# Side chains at the interface of a minibinder and a RelE/ParE toxin

The target is a RelE/ParE family toxin from a type II toxin-antitoxin system of Pseudomonadota.

Target sequence: MKAGATIWAVRVTNTARDDFRCIIGWSALQFGKRQARIDADTLSAAVQELMAGPTLCGVQARDDIAAGILTLHVARNGRTGRHFVMFQVAQQHRHVIDVLRILHEAMDLPRHMSSFMRDA

Starting binder sequence: SPLPGESPEAYAERLFAGTLLRLVFELPPGSIIRYEILPDGSPVYIVRDPDGNIRAYPVVDEDDQ

Predicted starting complex, target first:
């Protein structure tokens, strides 16, 4: 990595880990184990890209949901998918990203996200 | 793509086995995961668990070009 690279780390919350499990499990029920494994790779690839930092191409600021919330859609680099990764920059650690949720793009996100943030 | 003669199941396992997701599921919640290139060029995940223990896990997957 040549350009001005600050090495970032990720921390996946329990809620986001449960989101991974639910998405993969649902995919296995709907489309079989092979597709579920492809979907798992797609989701994990998006999370790994965040290790380059929160300013990579495709990141959207979602302060309309809550201050500091960012998203990255998983359909990138030739991969397909209908989810996005919701994350924020951790305040207590330098250069750490908190992955908060993995959500389906068709979900009409209400501005009442405080309920899941409260239980984090 | 699958390799010649590779079953779809083996293909999916190969892709999944080398991914970050394995660490996410196996590590304690709150573990901090960083990607690094070692001096010899080997890619690794450096993991710090909530107890402060640091380990290196080799990245099994390679660029598919």
């Amino acid at each position: 990595m040549k350009a001005g690279a600050t090495i970032w780390a990720v921390r996946v919350t329990n809620t986001a880990r449960d989101d991974f499990r639910c998405i993969i499990g649902w995919s296995a029920l709907q489309f079989g184990k092979r597709q579920a494994r492809i979907d798992a790779d797609t989701l994990s690839a998006a999370v790994q890209e965040l290790m380059a930092g929160p300013t990579l191409c495709g990141v959207q600021a979602r302060d309309d949901i809550a201050a500091g919330i960012l998203t990255l859609h998983v359909a990138r680099n030739g991969r397909t998918g209908r989810h996005f990764v919701m994350f924020q920059v951790a305040q207590q650690h330098r250069h750490v990203i908190d992955v908060l949720r993995i959500l389906h793009e068709a979900m009409d996100l209400p501005r009442h996200m405080s309920s899941f943030m409260r239980d984090a | 793509s699958p390799l010649p003669g590779e079953s779809p199941e083996a293909y999916a396992e190969r892709l999944f086995a080398g991914t970050l997701l394995r660490l996410v599921f196996e590590l304690p919640p709150g573990s901090i995961i960083r990607y690094e290139i070692l001096p010899d060029g080997s890619p690794v995940y450096i993991v710090r668990d909530p107890d402060g223990n640091i380990r290196a896990y080799p990245v099994v997957d390679e660029d598919d070009q």

All structures and binding outcomes here are computer predictions, not measurements.

## The binder's strands

Round 1. Binder Arg34, in the first strand, lies against target Ile7 and Ala9. What does the replacement Arg34Asn do?

Result: The variant ranks about level with the starting design, and Arg34 stays. Asparagine keeps the contact with target Ala9 but loses Ile7, which suggests that reaching Ile7 from here adds little.

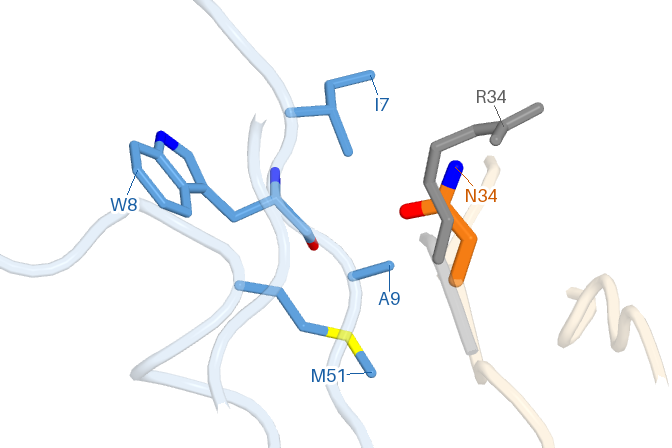
Arg34Asn near target Ile7 and Ala9, with the old side chain gray, the new one orange and target residues blue. The close-ups each come from a single predicted structure, whose polar contacts are dashed; a bond that most other predictions lack is treated as absent in the text.

Round 2. In the second strand, binder Tyr45 hydrogen-bonds to target Gln48 and rests against both Gln48 and Met51. How does Tyr45Gln fare?

Result: It is a poorer predicted binder and is dropped. No reliable binding arrangement emerges. Glutamine can form hydrogen bonds too, so the missing piece may be the ring's reach and packing surface.

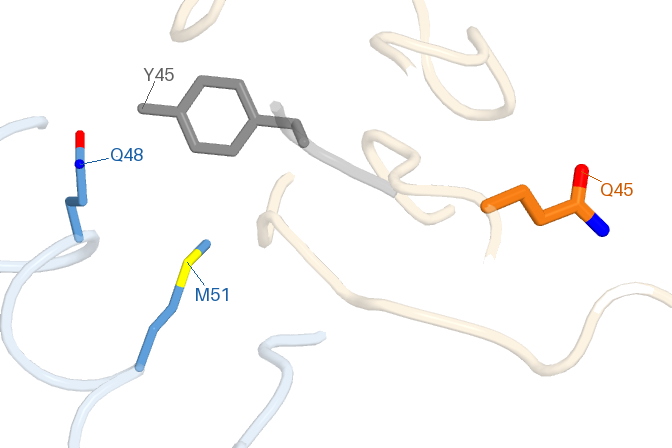
Tyr45Gln overlaid on the earlier pose, beside target Gln48 and Met51.

## The binder's first helix

Round 3. Binder Thr19 has no lasting contact with the target. What follows from Thr19Lys?

Result: The predicted effect is negative, so threonine remains. The variant cannot be placed on the target with confidence, and the contacts do not explain why.

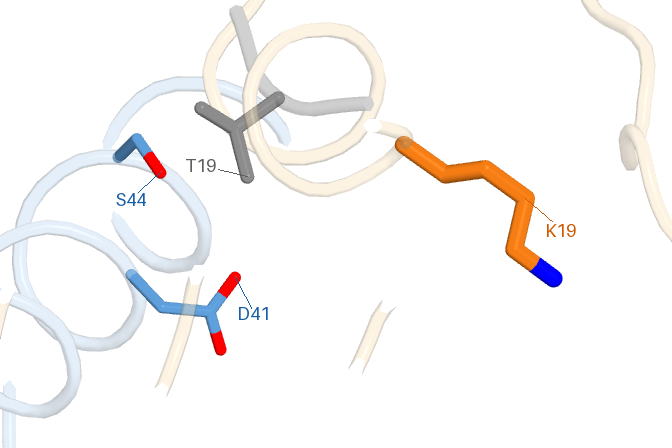
Thr19Lys overlaid on the earlier pose, near target Asp41 and Ser44.

Round 4. Binder Phe16 sits against Ala40 in a target helix. What happens when Phe16Tyr adds a hydroxyl to the ring?

Result: The variant ranks far higher and becomes the best design so far. Tyr16 only grazes target Arg37 and Ala40, too little to explain the gain. A polar tip might suit a partly exposed site near charged residues.

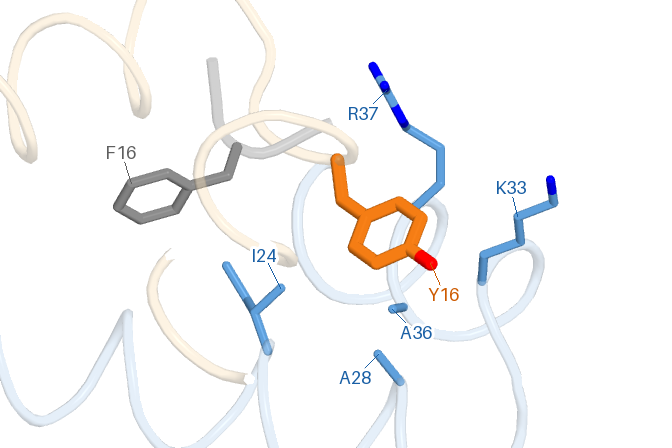
Phe16Tyr near target Ala36 and Arg37, with the old binder overlaid on the new pose.

Round 5. Binder Val24 touches target Val12 and Arg17. Does Val24Ile, one carbon larger, alter the ranking?

Result: The ranking is essentially unchanged, and valine is retained. Isoleucine meets target Val12 and Phe20 in place of Val12 and Arg17, apparently an even trade.

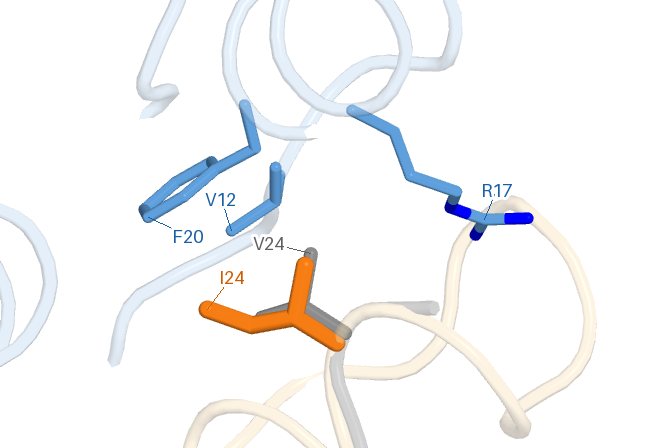
Val24Ile among target Val12, Arg17 and Phe20.

## The first strand and the loop leading into it

Round 6. Binder Arg34 still lies along target Ile7 and Ala9. What is the effect of Arg34Trp?

Result: The calculation strongly disfavors it, and it is discarded. The model finds no dependable fit to the target. Since the smaller asparagine is tolerated, tryptophan's rigid bulk is a likelier cause than the loss of charge.

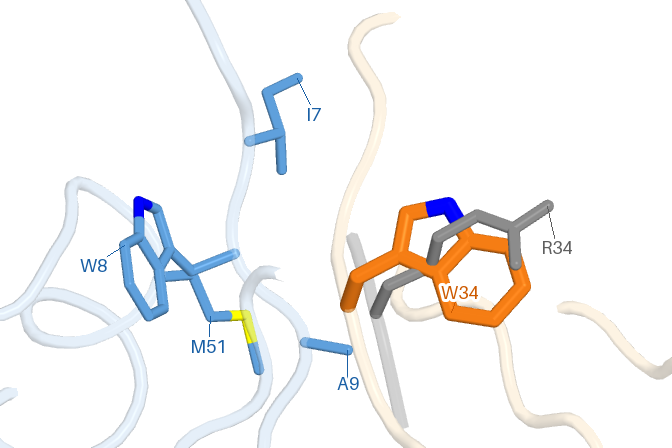
Arg34Trp beside target Ile7, Trp8 and Ala9.

Round 7. Pro29, in the binder's loop, contacts target Asn14. How does Pro29Ile compare with the best design so far?

Result: It is expected to be a much weaker binder, so proline stays. The binder's placement becomes uncertain. Proline restricts the backbone and may help shape the loop in this particular sequence.

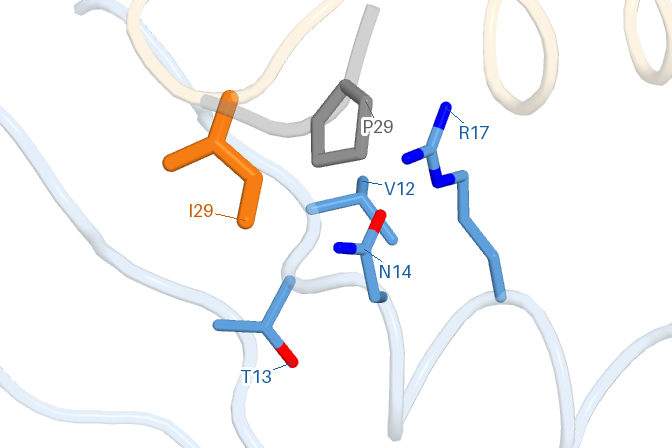
Pro29Ile near target Thr13, Asn14 and Arg17.

Round 8. What if the same binder proline, next to target Asn14, undergoes Pro29Leu?

Result: This variant also ranks far lower and is set aside. It yields no trustworthy complex. Moving the side chain's branch point farther from the backbone does not help, so branching alone is probably not the issue.

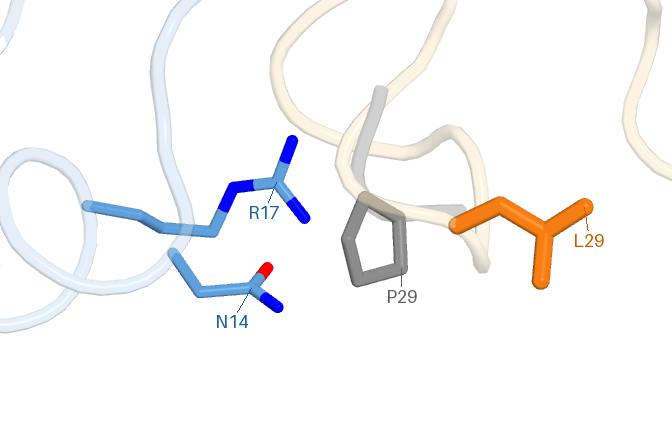
Pro29Leu near target Asn14 and Arg17.

## Where helix meets helix

Round 9. Binder Leu20 nestles against target Val47, Gln48 and Met51. What does Leu20Lys do there?

Result: The predicted effect is strongly negative, and leucine is kept. The model cannot settle on a bound arrangement. Lysine would bring a charge onto a largely nonpolar patch, probably giving up water without gaining a partner.

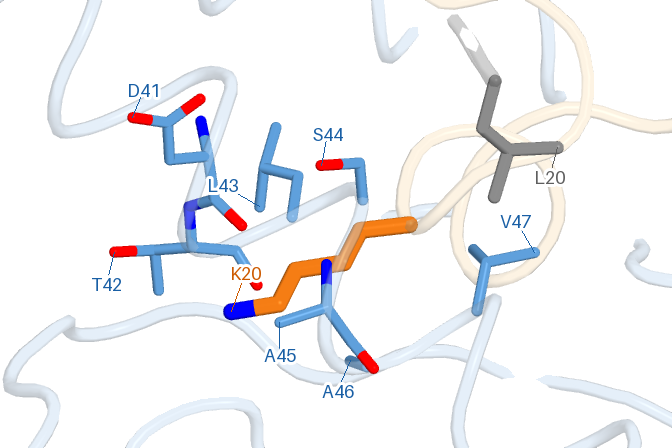
Leu20Lys overlaid on the earlier pose, near target Ser44 and Val47.

Round 10. Leu20Val puts a shorter nonpolar side chain opposite the same target residues, Val47, Gln48 and Met51. How does it rank?

Result: It ranks far lower and is not adopted. Again the binder has no dependable position. Nonpolar character seems insufficient: valine has less reach than leucine and is also less suited to a helix.

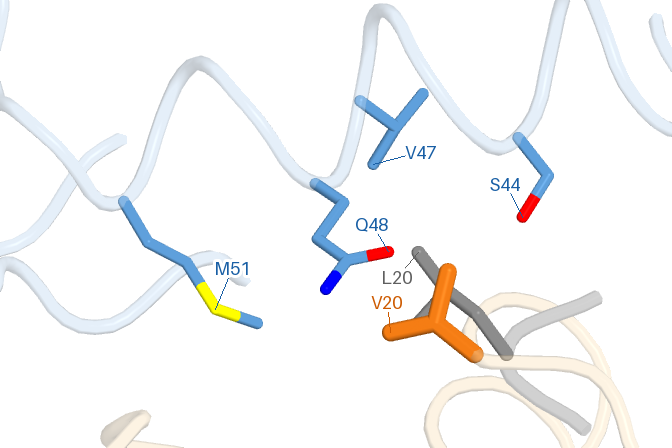
Leu20Val facing target Val47, Gln48 and Met51.

Round 11. Binder Tyr16 lightly brushes target Arg37 and Ala40. What comes of Tyr16Trp?

Result: The variant is a poorer predicted binder, so tyrosine stays. Tryptophan lies against target Ile24, Ala36 and Ala40, showing that fuller contact need not raise the ranking. Tyrosine outranks both phenylalanine and tryptophan, which may point to its hydroxyl more than to ring size.

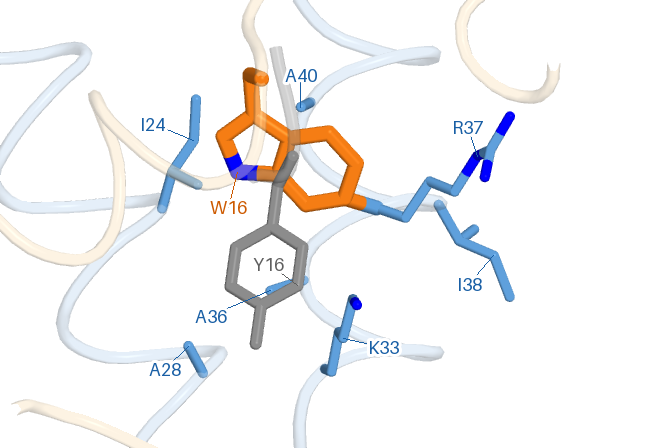
Tyr16Trp near target Ile24, Ala36, Arg37 and Ala40.

## Along the target's strand and its flanks

Round 12. Binder Val24 touches target Val12 and Arg17, binder Pro29 touches target Asn14, and binder Ile32 touches target Arg11, His93 and Val96. What does Val24Ile + Pro29Ile + Ile32Met do?

Result: The combination ranks higher and is carried forward whole. Binder Ile24 meets target Val12 and Phe20, Ile29 reaches target Asn14 and Arg17, and Met32 keeps its predecessor's partners. Binder Glu36 also gains contact with target Ile7.

No single replacement can take the credit. Alone, Val24Ile is neutral and Pro29Ile is strongly disfavored, so the effects appear to depend on one another. Perhaps the changes on either side let the loop accommodate isoleucine.

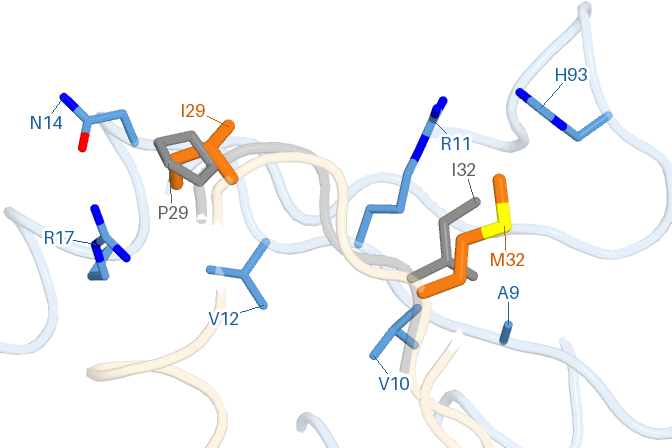
Ile32Met and Pro29Ile near target Arg11, Asn14, Arg17 and His93.

Round 13. Binder Ile37, in the first strand, makes no consistent target contact. How does Ile37Asn fare?

Result: The predicted effect is roughly neutral, and isoleucine remains. Asparagine does not engage the target either, which probably explains the indifference.

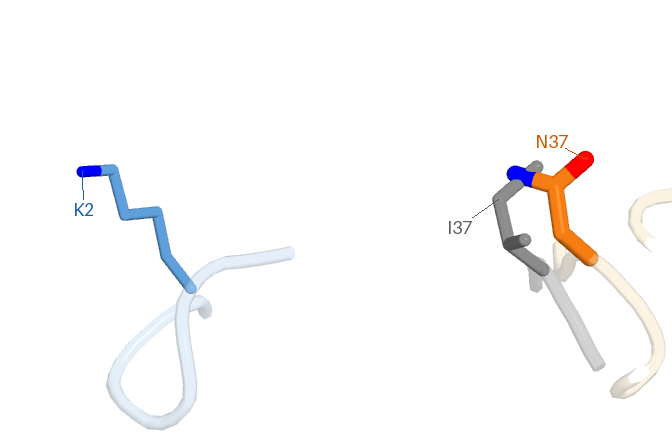
Ile37Asn with target Lys2.

Round 14. Binder Met32 contacts target Arg11, His93 and Val96. Binder Ile33 shares a backbone hydrogen bond with target Val10 and leans on Met51, while binder Glu36 touches target Ile7. What follows from Met32Phe + Ile33Met + Glu36Arg?

Result: A much weaker binder is expected, and none of these replacements is kept. The complex is too uncertain to interpret. Added bulk, the loss of a strand-favoring isoleucine or the charge reversal could each contribute, but this round cannot separate them.

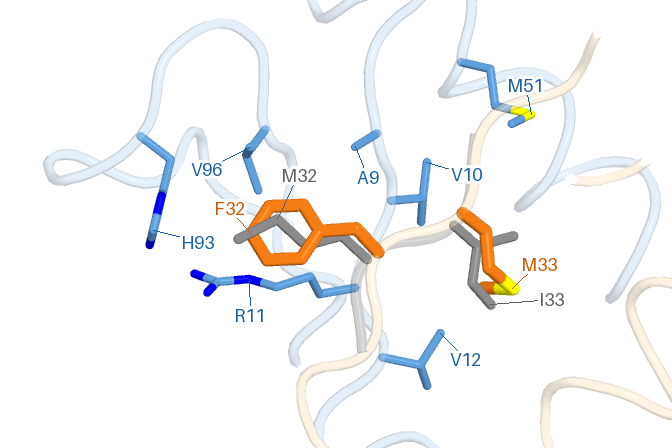
Met32Phe and Ile33Met near target Val10, Arg11, Met51 and His93.

Round 15. Binder Tyr35, in the first strand, rests on target Gln48 and Met51. What is the effect of Tyr35Leu?

Result: It is strongly favored by the calculation and becomes the best design so far. Leu35 only skims target Ile7, Gln48 and Met51, but the binder shifts. Its Tyr16 now meets target Gln48, and its Ala17 settles against target Ser44, forming a hydrogen bond through the binder backbone.

Meanwhile, binder Leu20, Leu21 and Glu36 lose contact with target Ser44, Ile24 and Ile7, respectively. Removing the bulky ring plausibly lets the binder's helix sit more favorably.

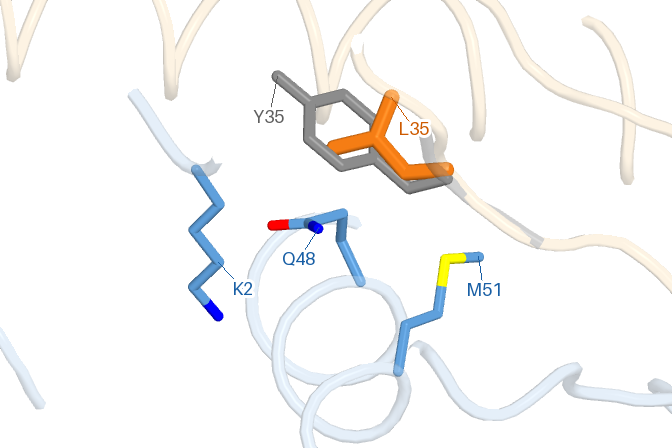
Tyr35Leu near target Lys2, Gln48 and Met51.

Round 16. Binder Met32 now touches target Arg11 and His93. What happens when Met32Ile restores the starting residue?

Result: The two designs rank about equally, and methionine stays. Isoleucine keeps those partners and adds target Val96. In this background, either medium-sized nonpolar side chain seems to serve.

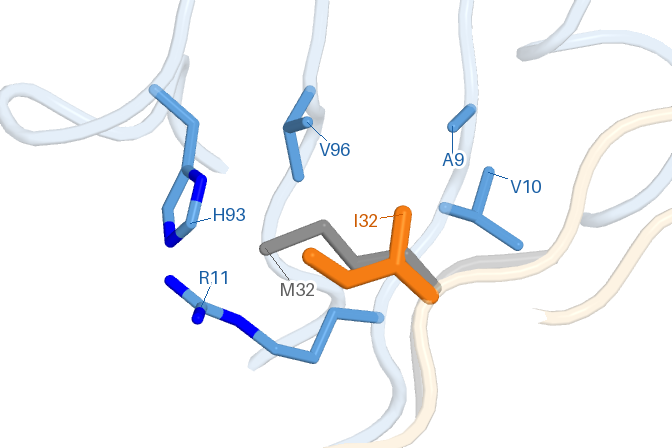
Met32Ile beside target Arg11, His93 and Val96.

## The face and flanks of the binder's helix

Round 17. Binder Ala17 lies against target Ser44 and Ala45, and its backbone hydrogen-bonds to that serine. How does Ala17Ser rank?

Result: It ranks far lower, so alanine is retained. The binder moves, leaving Ser17 without a stable target contact. Binder Tyr16 loses target Gln48, binder Phe25 loses target Ile24, and the backbone hydrogen bond from binder Leu21 to target Ser44 disappears.

Binder Pro2, Glu9 and Tyr11 instead meet target Leu29, Arg21 and Ala28, respectively. The hydroxyl may fit poorly where the helices approach closely, and serine also stabilizes helices less than alanine does.

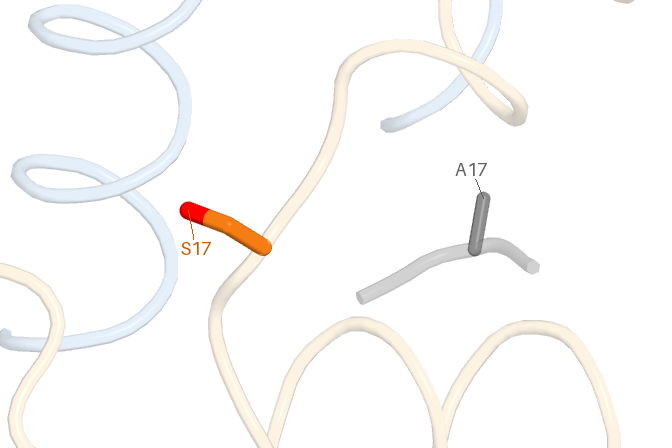
Ala17Ser with the old binder overlaid on the new pose and no target residue near enough to draw.

Round 18. Binder Leu20 still covers target Val47, Gln48 and Met51. What does Leu20Glu do?

Result: The variant is a far poorer predicted binder and is dropped. No convincing complex is modelled. Burying a carboxylate here is probably costly, and together with lysine and valine this suggests a need for both leucine's shape and its nonpolar character.

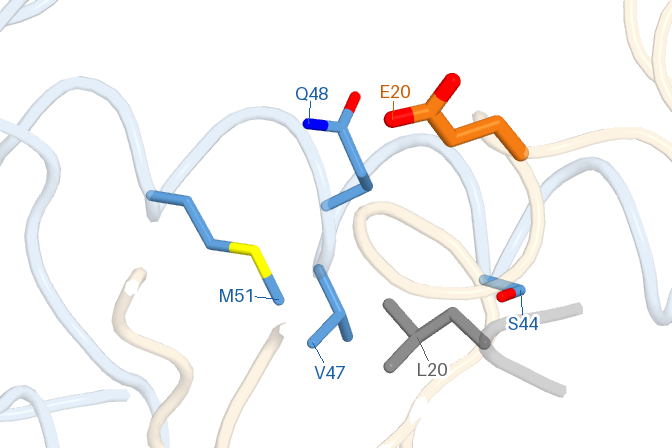
Leu20Glu overlaid on the earlier pose, facing target Val47, Gln48 and Met51.

Round 19. Binder Ala12 has no persistent contact with the target. What comes of Ala12Phe?

Result: The calculation strongly disfavors it, and alanine stays. Phe12 finds no steady target partner either. Binder Leu21 gains target Ile24 and binder Tyr45 gains target Gln48, but binder Tyr16 loses that glutamine. Target Ser44 loses its packing with binder Ala17 and its hydrogen bond to the backbone of binder Leu21. The large ring may indirectly disturb how the helix sits.

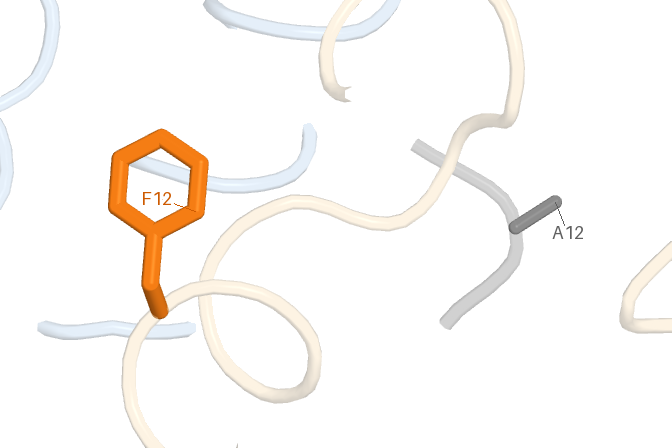
Ala12Phe with the old binder overlaid on the new pose and no target residue within drawing range.

## The whole interface

The best design overall comes from round 15. It carries Phe16Tyr + Val24Ile + Pro29Ile + Ile32Met + Tyr35Leu, ranks far higher than the start and has a confidently predicted interface.

Final binder sequence: SPLPGESPEAYAERLYAGTLLRLIFELPIGSMIRLEILPDGSPVYIVRDPDGNIRAYPVVDEDDQ

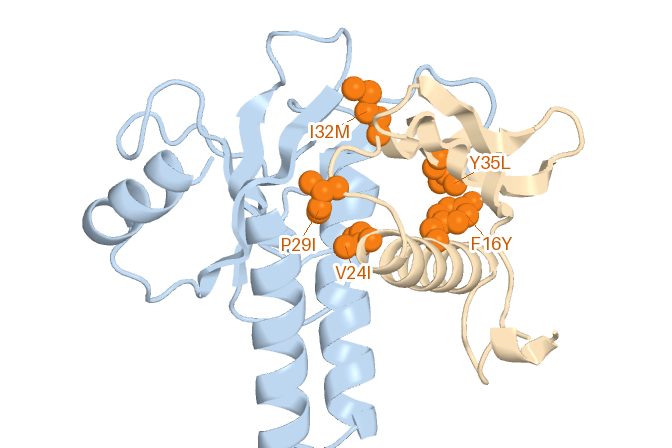
The final complex, with the target pale blue, the binder pale orange and side chains that differ from the start as orange spheres.

The predictions favor a largely nonpolar binder helix laid against the target's helices. Among the residues tried, they prefer tyrosine at binder position 16, small alanine at 17 against target Ser44 and Ala45, and leucine at 20 on target Val47, Gln48 and Met51. Binder Leu21, Ile24 and Phe25 gather around target Phe20, although positions 21 and 25 are never varied.

Beside the helix, backbone hydrogen bonds join binder Leu27 to target Arg17 and binder Ile33 to target Val10. In the binder's strands, the predictions favor methionine or isoleucine at 32, leucine over tyrosine at 35, and tyrosine over glutamine at 45, next to target Met51. Isoleucine at loop position 29 is favored only as part of a combination.

On the binder, the predictions argue against a charged or shorter side chain at 20, serine at 17, tryptophan at 16 or 34, and exchanging Pro29 alone for isoleucine or leucine. They also disfavor lysine at 19 and phenylalanine at 12, even though neither position steadily touches the target.